The target is RsmD, the bacterial 16S rRNA (guanine(966)-N(2))-methyltransferase.

Target sequence: MRITSGQYRGRVLEGPKSDKVRPTSDKVRQAIFNILNHGAKPLDGASVLDLFCGTGGLGIEALSNGASAVHFVDMDTSLIRKNIDKLGIGDEAQVTRKDVLKFHTPKTYDFIFMDPPYHMELAHKTLEHLQSLGVMKPDSLLIVETEKEAKLPPSFKIIQEKIYGDIKVSFLEQDQ
Starting binder, a 69-residue minibinder: MTELERIVAKMSKEQLLALYDRVRDRLIQLYKRRREVAGKDPVAYRRLTEEVRETWSIITAIVEAMEAQ

Co-folded model of the target and the binder:
């Protein structure tokens, strides 16, 4: 797993076996950030939340493209802690070992990444939890990776959707 | 393939970059206008959100066309 853009481009992340999920691969992550970097909302100086962070690939890519801080949340934080140390980004990273469905914070974030284990129940439950948390500003962008068939709660406005093989990436704003 | 995708697929790199600059500037202004009406004019807010969605679609098409070159 490799950072695809920005100041850490080419750096290799510690990761588990790549076959547990279709690779949300360097290619898919590159495509996401190519869209984000060409959008109106700058990553530079942004605050980021990375839910189900795993290796931290999404959040670390955001830091590489100028995000000022990333909050990583996962039940297992061993990989993200190794990668933070490997890259020397401890000052920009906050790590919380917690079930995402039980996570609470008073903070809001400019970008929120969410790559839950593939089953529709968890993605849907997490989106409902996020809405009740108040972690999104009106212009905050939530990026969700799901299976193609996943249906998202109507409480979120879909700004853009892209299909990459069997994966759907949805760009969401909170409905006013 | 949408009509938009067909149109941008035929454009040169120079044409794509010029179009991108205009469309990005529009998207920035749409978000600014939407923030100005937030909590004040729900009809305008919804209309501007629709324009934001449409403009994102154009940016995505441009970015994908540039990657294909």
């Amino acid at each position: 797993m490799r950072i695809t853009s920005g100041q850490y481009r080419g750096r290799v992340l510690e990761g588990p076996k790549s076959d547990k999920v279709r690779p949300t691969s360097d290619k898919v992550r590159q495509a996401i950030f190519n869209i984000l970097n060409h959008g109106a909302k700058p990553l530079d100086g942004a605050s980021v939340l990375d839910l189900f962070c795993g290796t931290g690939g999404l959040g670390i890519e955001a830091l590489s493209n100028g995000a000022s801080a990333v909050h990583f949340v996962d039940m297992d934080t061993s990989l993200i802690r190794k990668n933070i140390d490997k890259l020397g980004i401890g000052d920009e990273a906050q790590v919380t070992r917690k079930d995402v469905l039980k996570f609470h914070t008073p903070k809001t974030y400019d970008f929120i990444f969410m790559d839950p284990p593939y089953h529709m129940e968890l993605a849907h439950k997490t989106l409902e939890h996020l809405q009740s948390l108040g972690v999104m500003k009106p212009d905050s962008l939530l990026i969700v990776e799901t299976e193609k068939e996943a249906k998202l709660p109507p409480s979120f406005k879909i700004i853009q959707e892209k299909i990459y093989g069997d994966i759907k990436v949805s760009f969401l704003e909170q409905d006013q | 393939m949408t009509e938009l995708e067909r149109i941008v697929a035929k454009m040169s790199k120079e044409q794509l970059l010029a179009l991108y600059d205009r469309v990005r500037d529009r998207l920035i202004q749409l978000y600014k206008r939407r923030r100005e009406v937030a909590g004040k004019d729900p009809v305008a807010y919804r209309r501007l959100t629709e324009e934001v969605r449409e403009t994102w679609s154009i940016i995505t098409a441009i970015v994908e066309a540039m990657e294909a070159q």

Every structure and every outcome below was computed, and no laboratory measurement of affinity backs any of them, so they should be read as predictions.

The first trial made two swaps on helix 3 of the binder, W56F + I59L, replacing a large aromatic with a smaller one and a branched aliphatic with leucine. The starting design had no reliable modelled pose, so the contacts of Trp56 and Ile59 could not be stated. The modelled interaction got far stronger, and the double variant became the template. Phe56 now lay against the target's Ile35, Leu141, Ile159, Gln160 and Phe171, while Leu59 rested on the target's Gly39. Phenylalanine's smaller ring may suit this largely greasy site better than tryptophan's, but the two swaps were not separated.

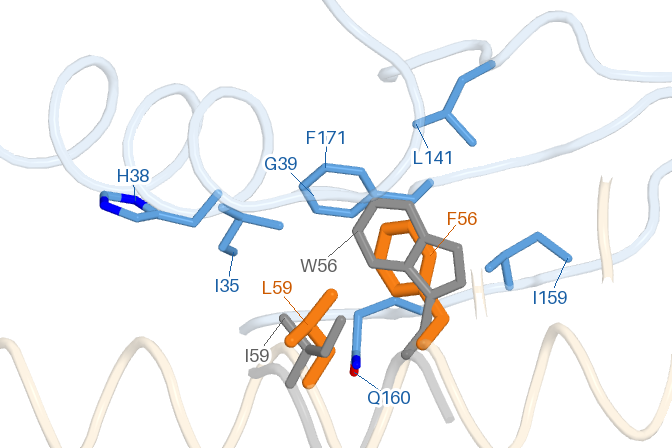
Close-up of W56F + I59L, old side chains gray, new ones orange and target residues blue, including Ile35, Gly39, Leu141, Ile159 and Phe171. Each close-up shows one of several predicted models, with close polar atoms joined by dashes; only those that persist from model to model count as bonds in the text.

The second trial combined R35H on helix 2 with V63T on helix 3. In the template, Arg35 formed a salt bridge with the target's Asp139, and Val63 sat against the target's Asn34 and His38. With both swaps in place the modelled interaction became far weaker, and the template stayed as it was. No dependable pose remained from which to read new contacts. Histidine is shorter than arginine and often uncharged, so a poorer partnership with Asp139 is a plausible cause, though V63T may share the blame.

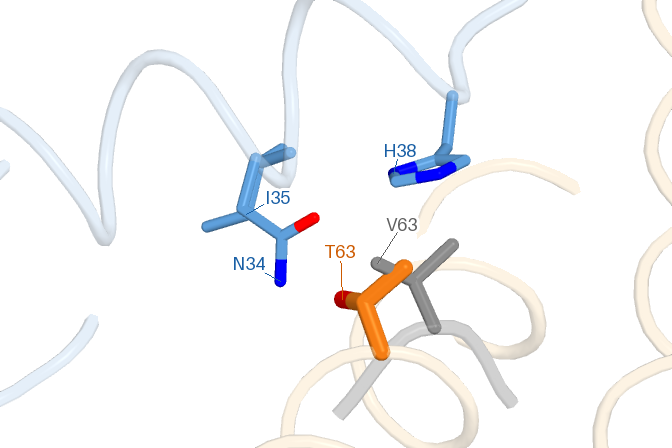
Close-up of V63T, with the target's Asn34, Ile35 and His38 drawn.

Next came a single swap, F56Y, which added one hydroxyl to the ring that touched the target's Ile35, Leu141, Ile159, Gln160 and Phe171. The modelled interaction weakened greatly, and the template was kept. The variant had no trustworthy pose of its own. The likely reason is that the extra polar group was poorly accommodated among mostly hydrophobic neighbors.

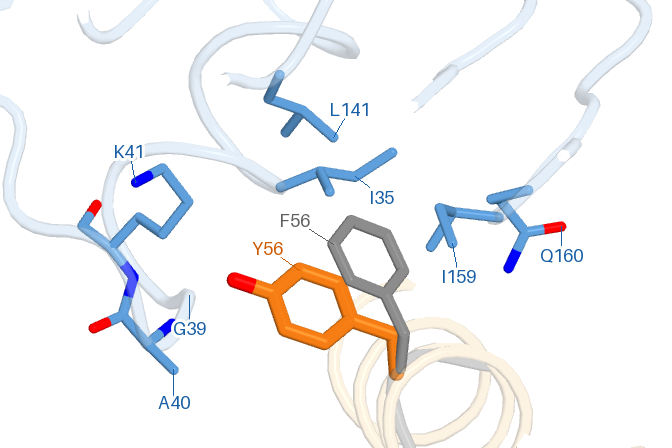
F56Y laid onto the earlier design's pose, with target residues including Ile35, Leu141, Ile159 and Gln160 drawn.

The fourth trial paired R34N on helix 2 with T60Y on helix 3. Arg34 had bridged two acidic target residues, Asp139 and Glu173. Thr60 had touched the target's Ile35, Gln160 and Lys162, with a hydrogen bond to Gln160. Together the swaps left the modelled interaction far weaker, so neither was carried forward. The new contacts could not be resolved. Asparagine has no charge to offer the two acids, which may explain part of the loss; the bulk of tyrosine at 60 could also have contributed.

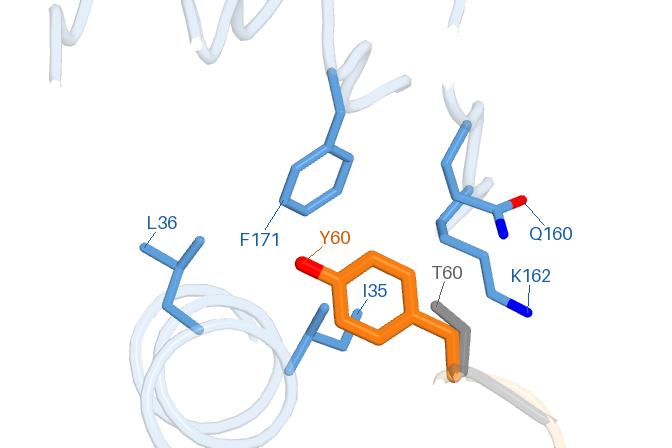
T60Y laid onto the earlier design's pose, with the target's Ile35, Leu36, Gln160, Lys162 and Phe171 drawn.

In the fifth trial, E5D on helix 1 accompanied R34L. Glu5 had formed a salt bridge with the target's Lys162, and Arg34 still held Asp139 and Glu173. Again the predicted binding fell steeply, and the template did not change. No confident placement survived for either new residue. Leucine cannot pair with acids, so the lost charge at 34 is a reasonable suspect, but E5D was never tried alone.

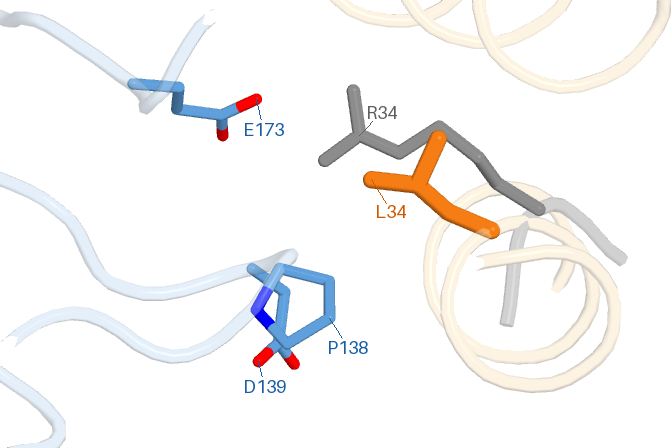
Close-up of R34L, with the target's Pro138, Asp139 and Glu173 drawn.

The sixth trial tested R53L by itself. Arg53, on helix 3, made a hydrogen bond to the backbone of the target's Ile158 and lay along Ile159. The swap made the modelled interaction much weaker, and Arg53 stayed in the template. The model gave no clear pose for the variant. Leucine could still offer a greasy surface but neither a charge nor a hydrogen bond, which suggests that a polar end matters here.

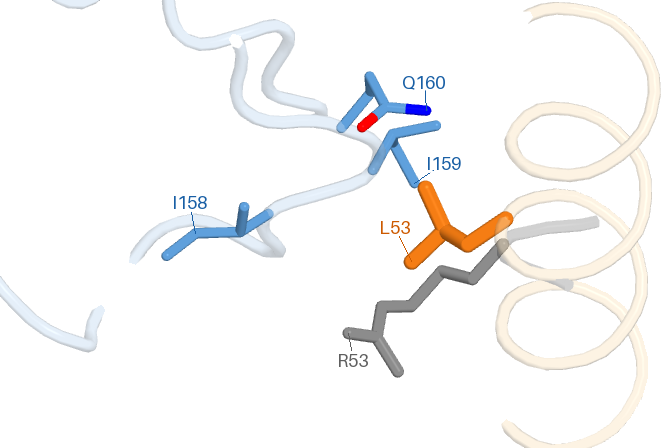
R53L laid onto the earlier design's pose, with the target's Ile158, Ile159 and Gln160 drawn.

Helix 1 was revisited with E5F, which replaced the acid paired with the target's Lys162 by an aromatic ring. Modelled binding became far weaker, and the template was retained. Phe5 made no lasting contact with the target. Losing the charge pair may have hurt, although one missing salt bridge seems a small explanation for so large a drop.

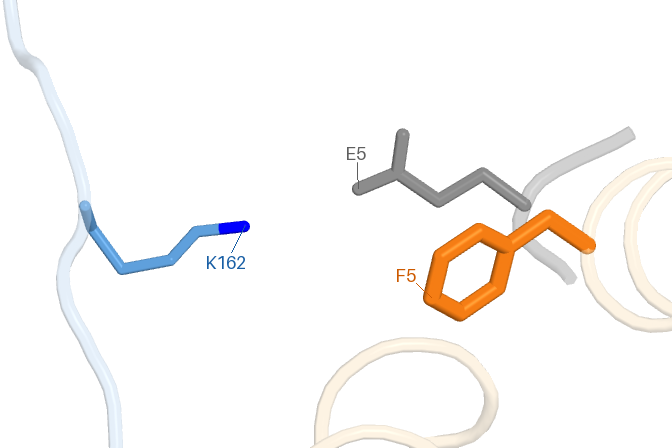
Close-up of E5F, with the target's Lys162 drawn.

The eighth trial returned to position 53 with R53K, a swap that kept the positive charge but changed the end of the side chain. Arg53 still had its hydrogen bond to the Ile158 backbone and its contact with Ile159. This time the modelled interaction grew stronger, and Lys53 entered the template. Lys53 kept the contact with Ile159 but not the hydrogen bond, while the binder's Arg34 now lay near the target's Lys157, a like charge. These contacts do not account for the gain; they show only that the hydrogen bond was dispensable.

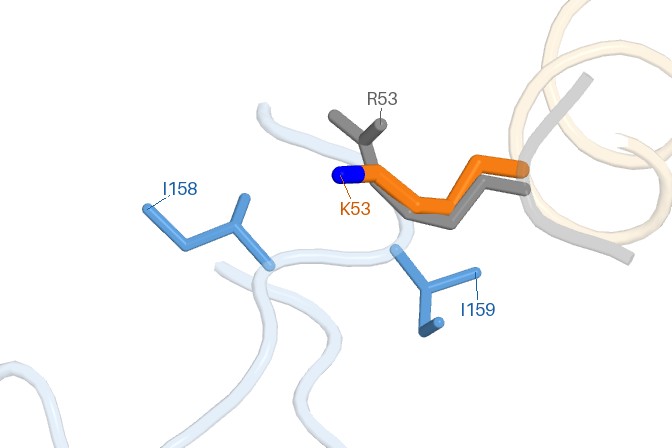
Close-up of R53K, with the target's Ile158 and Ile159 drawn.

The ninth trial joined two helix 3 swaps, Y45M + L59F. Tyr45 had only slight contact with the target's Pro138 and Lys157, whereas Leu59 rested on Gly39. The pair caused a large loss in predicted binding, and the template stood. Contacts for Met45 and Phe59 could not be assigned. Phenylalanine may have been too bulky beside Gly39, but the trial cannot separate it from Y45M.

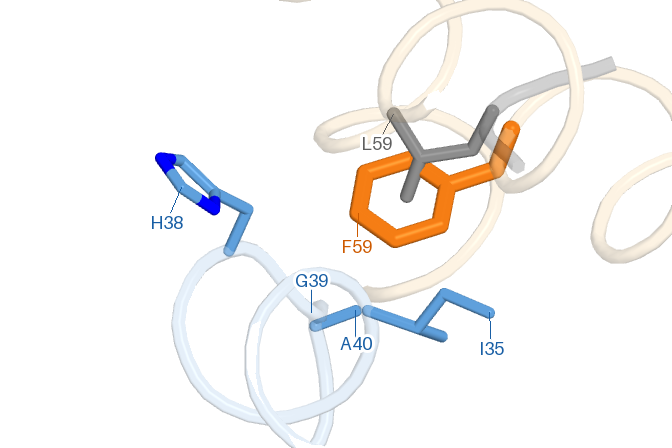
Close-up of L59F, with the target's Ile35, His38, Gly39 and Ala40 drawn.

The tenth trial set Y45E beside T60Y. Tyr45 was still a marginal contact, and Thr60 still touched Ile35, Gln160 and Lys162 while hydrogen bonding to Gln160. The modelled interaction was again much weaker, and both original residues remained. No settled pose showed what Glu45 or Tyr60 did. Tyrosine's size is a possible problem at 60, with the effect of Y45E unresolved.

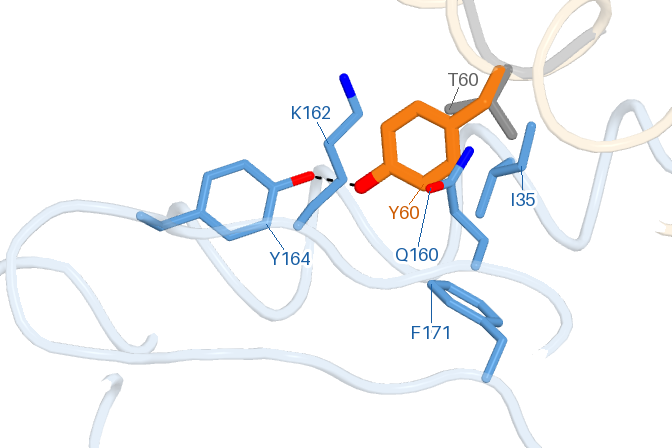
Close-up of T60Y, with the target's Ile35, Gln160, Lys162, Tyr164 and Phe171 drawn.

In the eleventh trial, Y20R on helix 2 was combined with R46A on helix 3. Tyr20 lay against the target's His38 and hydrogen bonded to its backbone; Arg46 had no steady contact with the target. The modelled interaction became stronger, and both swaps joined the template. Arg20 still touched and hydrogen bonded to His38, and Ala46 remained out of contact. Met66 of the binder gained a contact with His38, while Glu5 lost its salt bridge with Lys162. Arginine evidently could replace tyrosine beside His38, but the source of the gain is unclear.

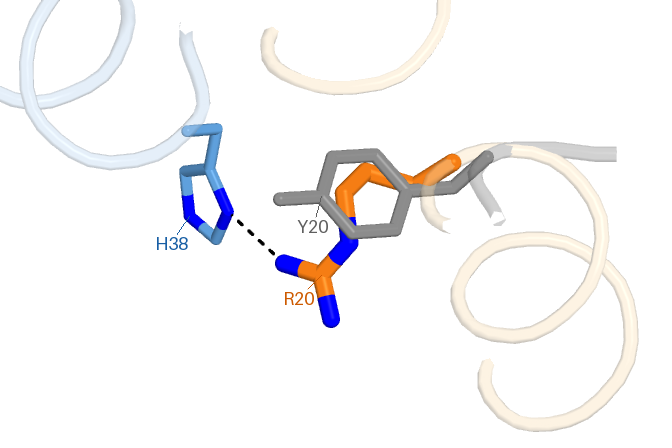
Close-up of Y20R, with the target's His38 drawn.

The twelfth trial made one swap near the end of helix 3, E67S. Glu67 hydrogen bonded to the target's Asn34. The modelled interaction was essentially unchanged, and the template was left alone. Ser67 also hydrogen bonded to Asn34. Elsewhere, the binder's Glu64 gained a hydrogen bond to Tyr164 and Tyr31 lost its contact with Asp139. A negative charge at 67 therefore seems unnecessary.

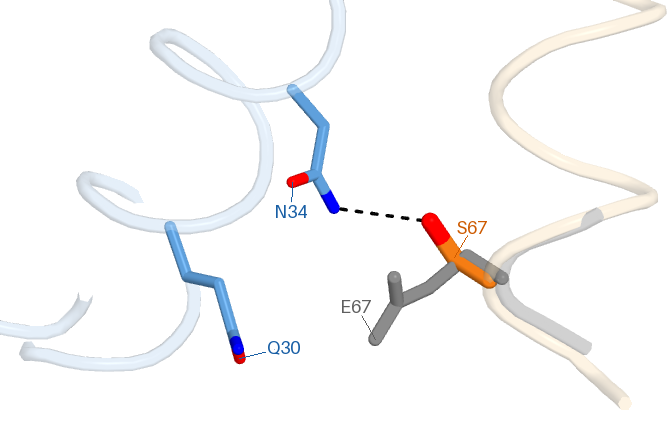
Close-up of E67S, with the target's Gln30 and Asn34 drawn.

The thirteenth trial took position 56 to its smallest option with F56G, removing the ring that lay among Ile35, Leu141, Ile159, Gln160 and Phe171. Predicted binding collapsed by a wide margin, and Phe56 was kept. The variant had no reliable pose. Glycine has no side chain to fill the space, and it also tends to loosen a helix.

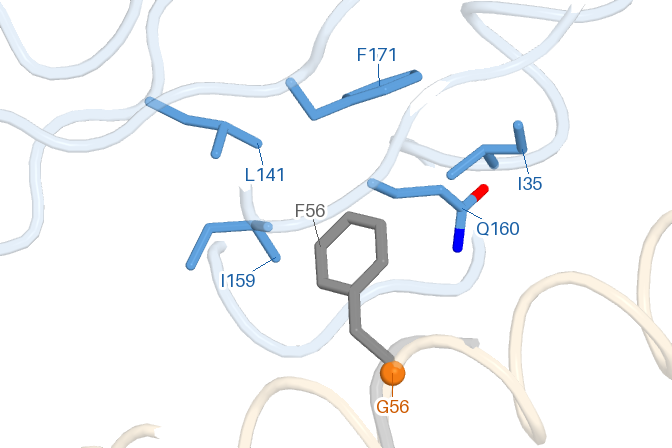
F56G laid onto the earlier design's pose, with the target's Ile35, Leu141, Ile159, Gln160 and Phe171 drawn.

Next, S57Q was paired with E67Q, both on helix 3. Ser57 only grazed the target's Gln160, and Glu67 held its hydrogen bond to Asn34. The modelled interaction held level, so the template did not change. Gln57 gained a hydrogen bond to the backbone of Ile159, and Gln67 kept the one to Asn34, but Met66 lost its contact with His38. The new bond may have been offset by that loss.

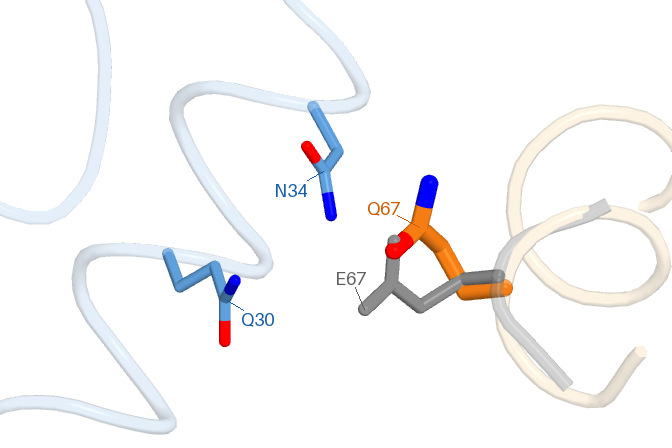
Close-up of E67Q, with the target's Gln30 and Asn34 drawn.

The fifteenth trial combined L27Y on helix 2 with L59H on helix 3. Leu27 touched the target's Ala40, and Leu59 its neighbor Gly39. The modelled interaction weakened severely, and both leucines stayed. No pose was firm enough to show the replacements' contacts. Both new side chains were more polar, which may suit these contacts poorly, but their effects cannot be divided.

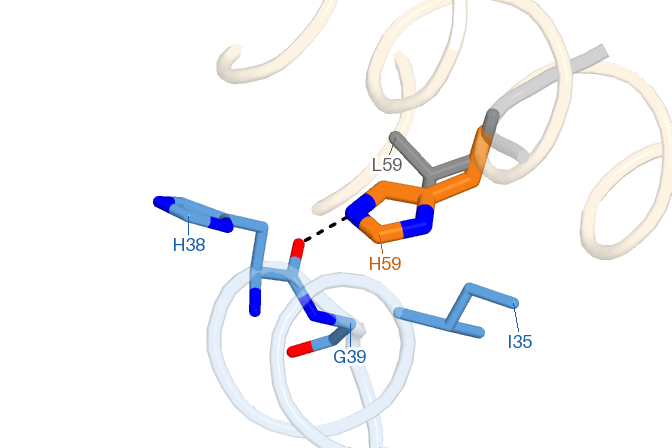
Close-up of L59H, with the target's Ile35, His38 and Gly39 drawn.

The sixteenth trial changed neighbors on helix 3, K53F + F56Q. Lys53 lay on Ile159, and Phe56 occupied its site among Ile35, Leu141, Ile159, Gln160 and Phe171. Modelled binding was far weaker, and the template persisted. The new contacts were undefined. Putting a polar amide where the ring had been probably cost greasy contact, while K53F removed a positive charge; either could matter.

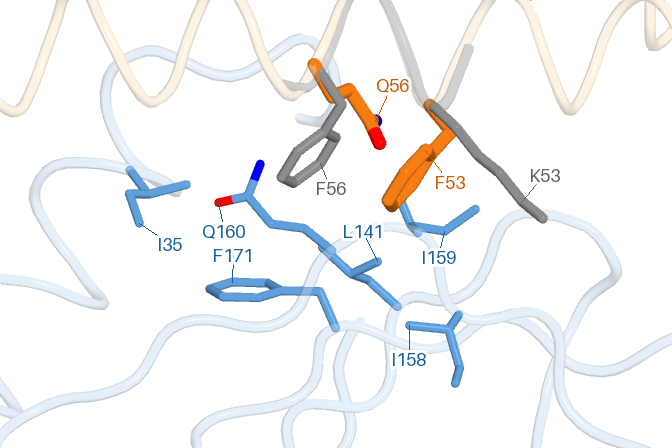
K53F + F56Q laid onto the earlier design's pose, with target residues including Ile35, Leu141, Ile159 and Phe171 drawn.

The seventeenth trial paired R34D with T60N. Arg34 bridged Asp139 and Glu173 despite lying near Lys157, and Thr60 kept its contacts with Ile35, Gln160 and Lys162. The swaps left the modelled interaction far weaker, and the template was unchanged. Neither new residue could be placed with confidence. Aspartate would set a negative charge near two others, a likely source of repulsion, though T60N may also have contributed.

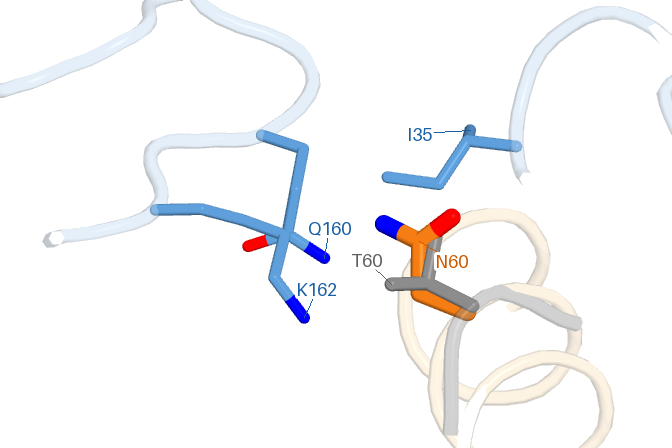
Close-up of T60N, with the target's Ile35, Gln160 and Lys162 drawn.

The eighteenth trial joined T49D and L59W on helix 3. Thr49 touched the target's Lys157, and Leu59 rested on Gly39. The modelled interaction became plainly weaker, though not drastically so, and the template was retained. Asp49 formed a salt bridge with Lys157 but lay near the like-charged Glu173. Trp59 touched His38 and Gly39 and hydrogen bonded to the backbone of Ile35, and Val63 gained a contact with Ile35. Against this, Arg20 lost His38 and Tyr31 lost Asp139. The larger tryptophan may have shifted the fit, so new contacts came at the expense of old ones.

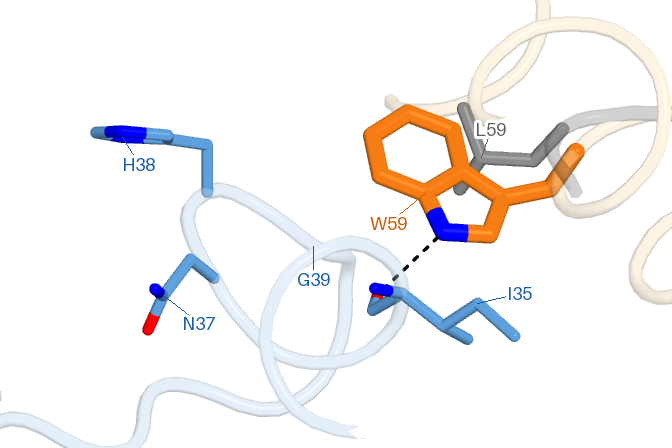
Close-up of L59W, with the target's Ile35, Asn37, His38 and Gly39 drawn.

The best design overall was the template set in the eleventh trial, carrying W56F, I59L, R53K, Y20R and R46A; its modelled interaction was far stronger than the starting binder's.

Final binder: MTELERIVAKMSKEQLLALRDRVRDRLIQLYKRRREVAGKDPVAYARLTEEVKETFSILTAIVEAMEAQ

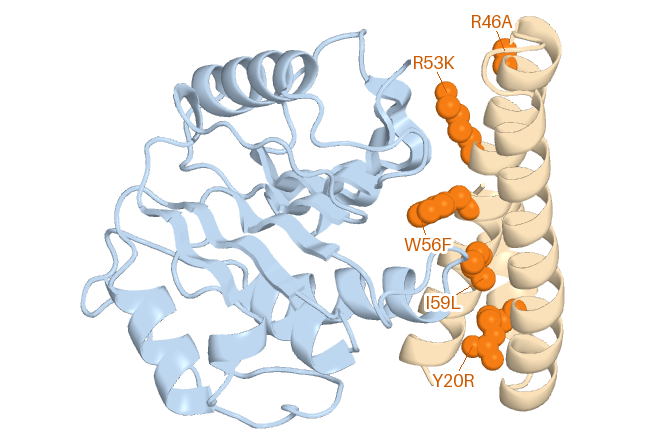
The whole modelled complex, target pale blue and binder pale orange, with side chains that differ from the starting design as orange spheres.

For this target, the predictions favor a binder built around helices 2 and 3. Position 56 carries the greasy center and wants phenylalanine: a added hydroxyl or the loss of the side chain was each costly alone, and glutamine failed in company. Position 53 favors a positive side chain, lysine over arginine, and leucine there was costly. On helix 2, Arg34 and Arg35 face the acids Asp139 and Glu173, and keeping both positive is the prudent choice, although every replacement was tested alongside another swap. The same doubt covers Leu59 beside Gly39, Leu27 beside Ala40 and Thr60 beside Gln160, where compact residues already fit and larger or more polar ones appeared only in weaker designs. Arginine works at 20 beside His38, and position 67 tolerates glutamate, serine or glutamine near Asn34. At position 5, phenylalanine is best avoided, yet the salt bridge to Lys162 is not essential, since the best design lacks it. Above all, the predictions advise against polar groups or empty space at 56, loss of positive charge at 53, and judging a swap by the number of contacts it gains.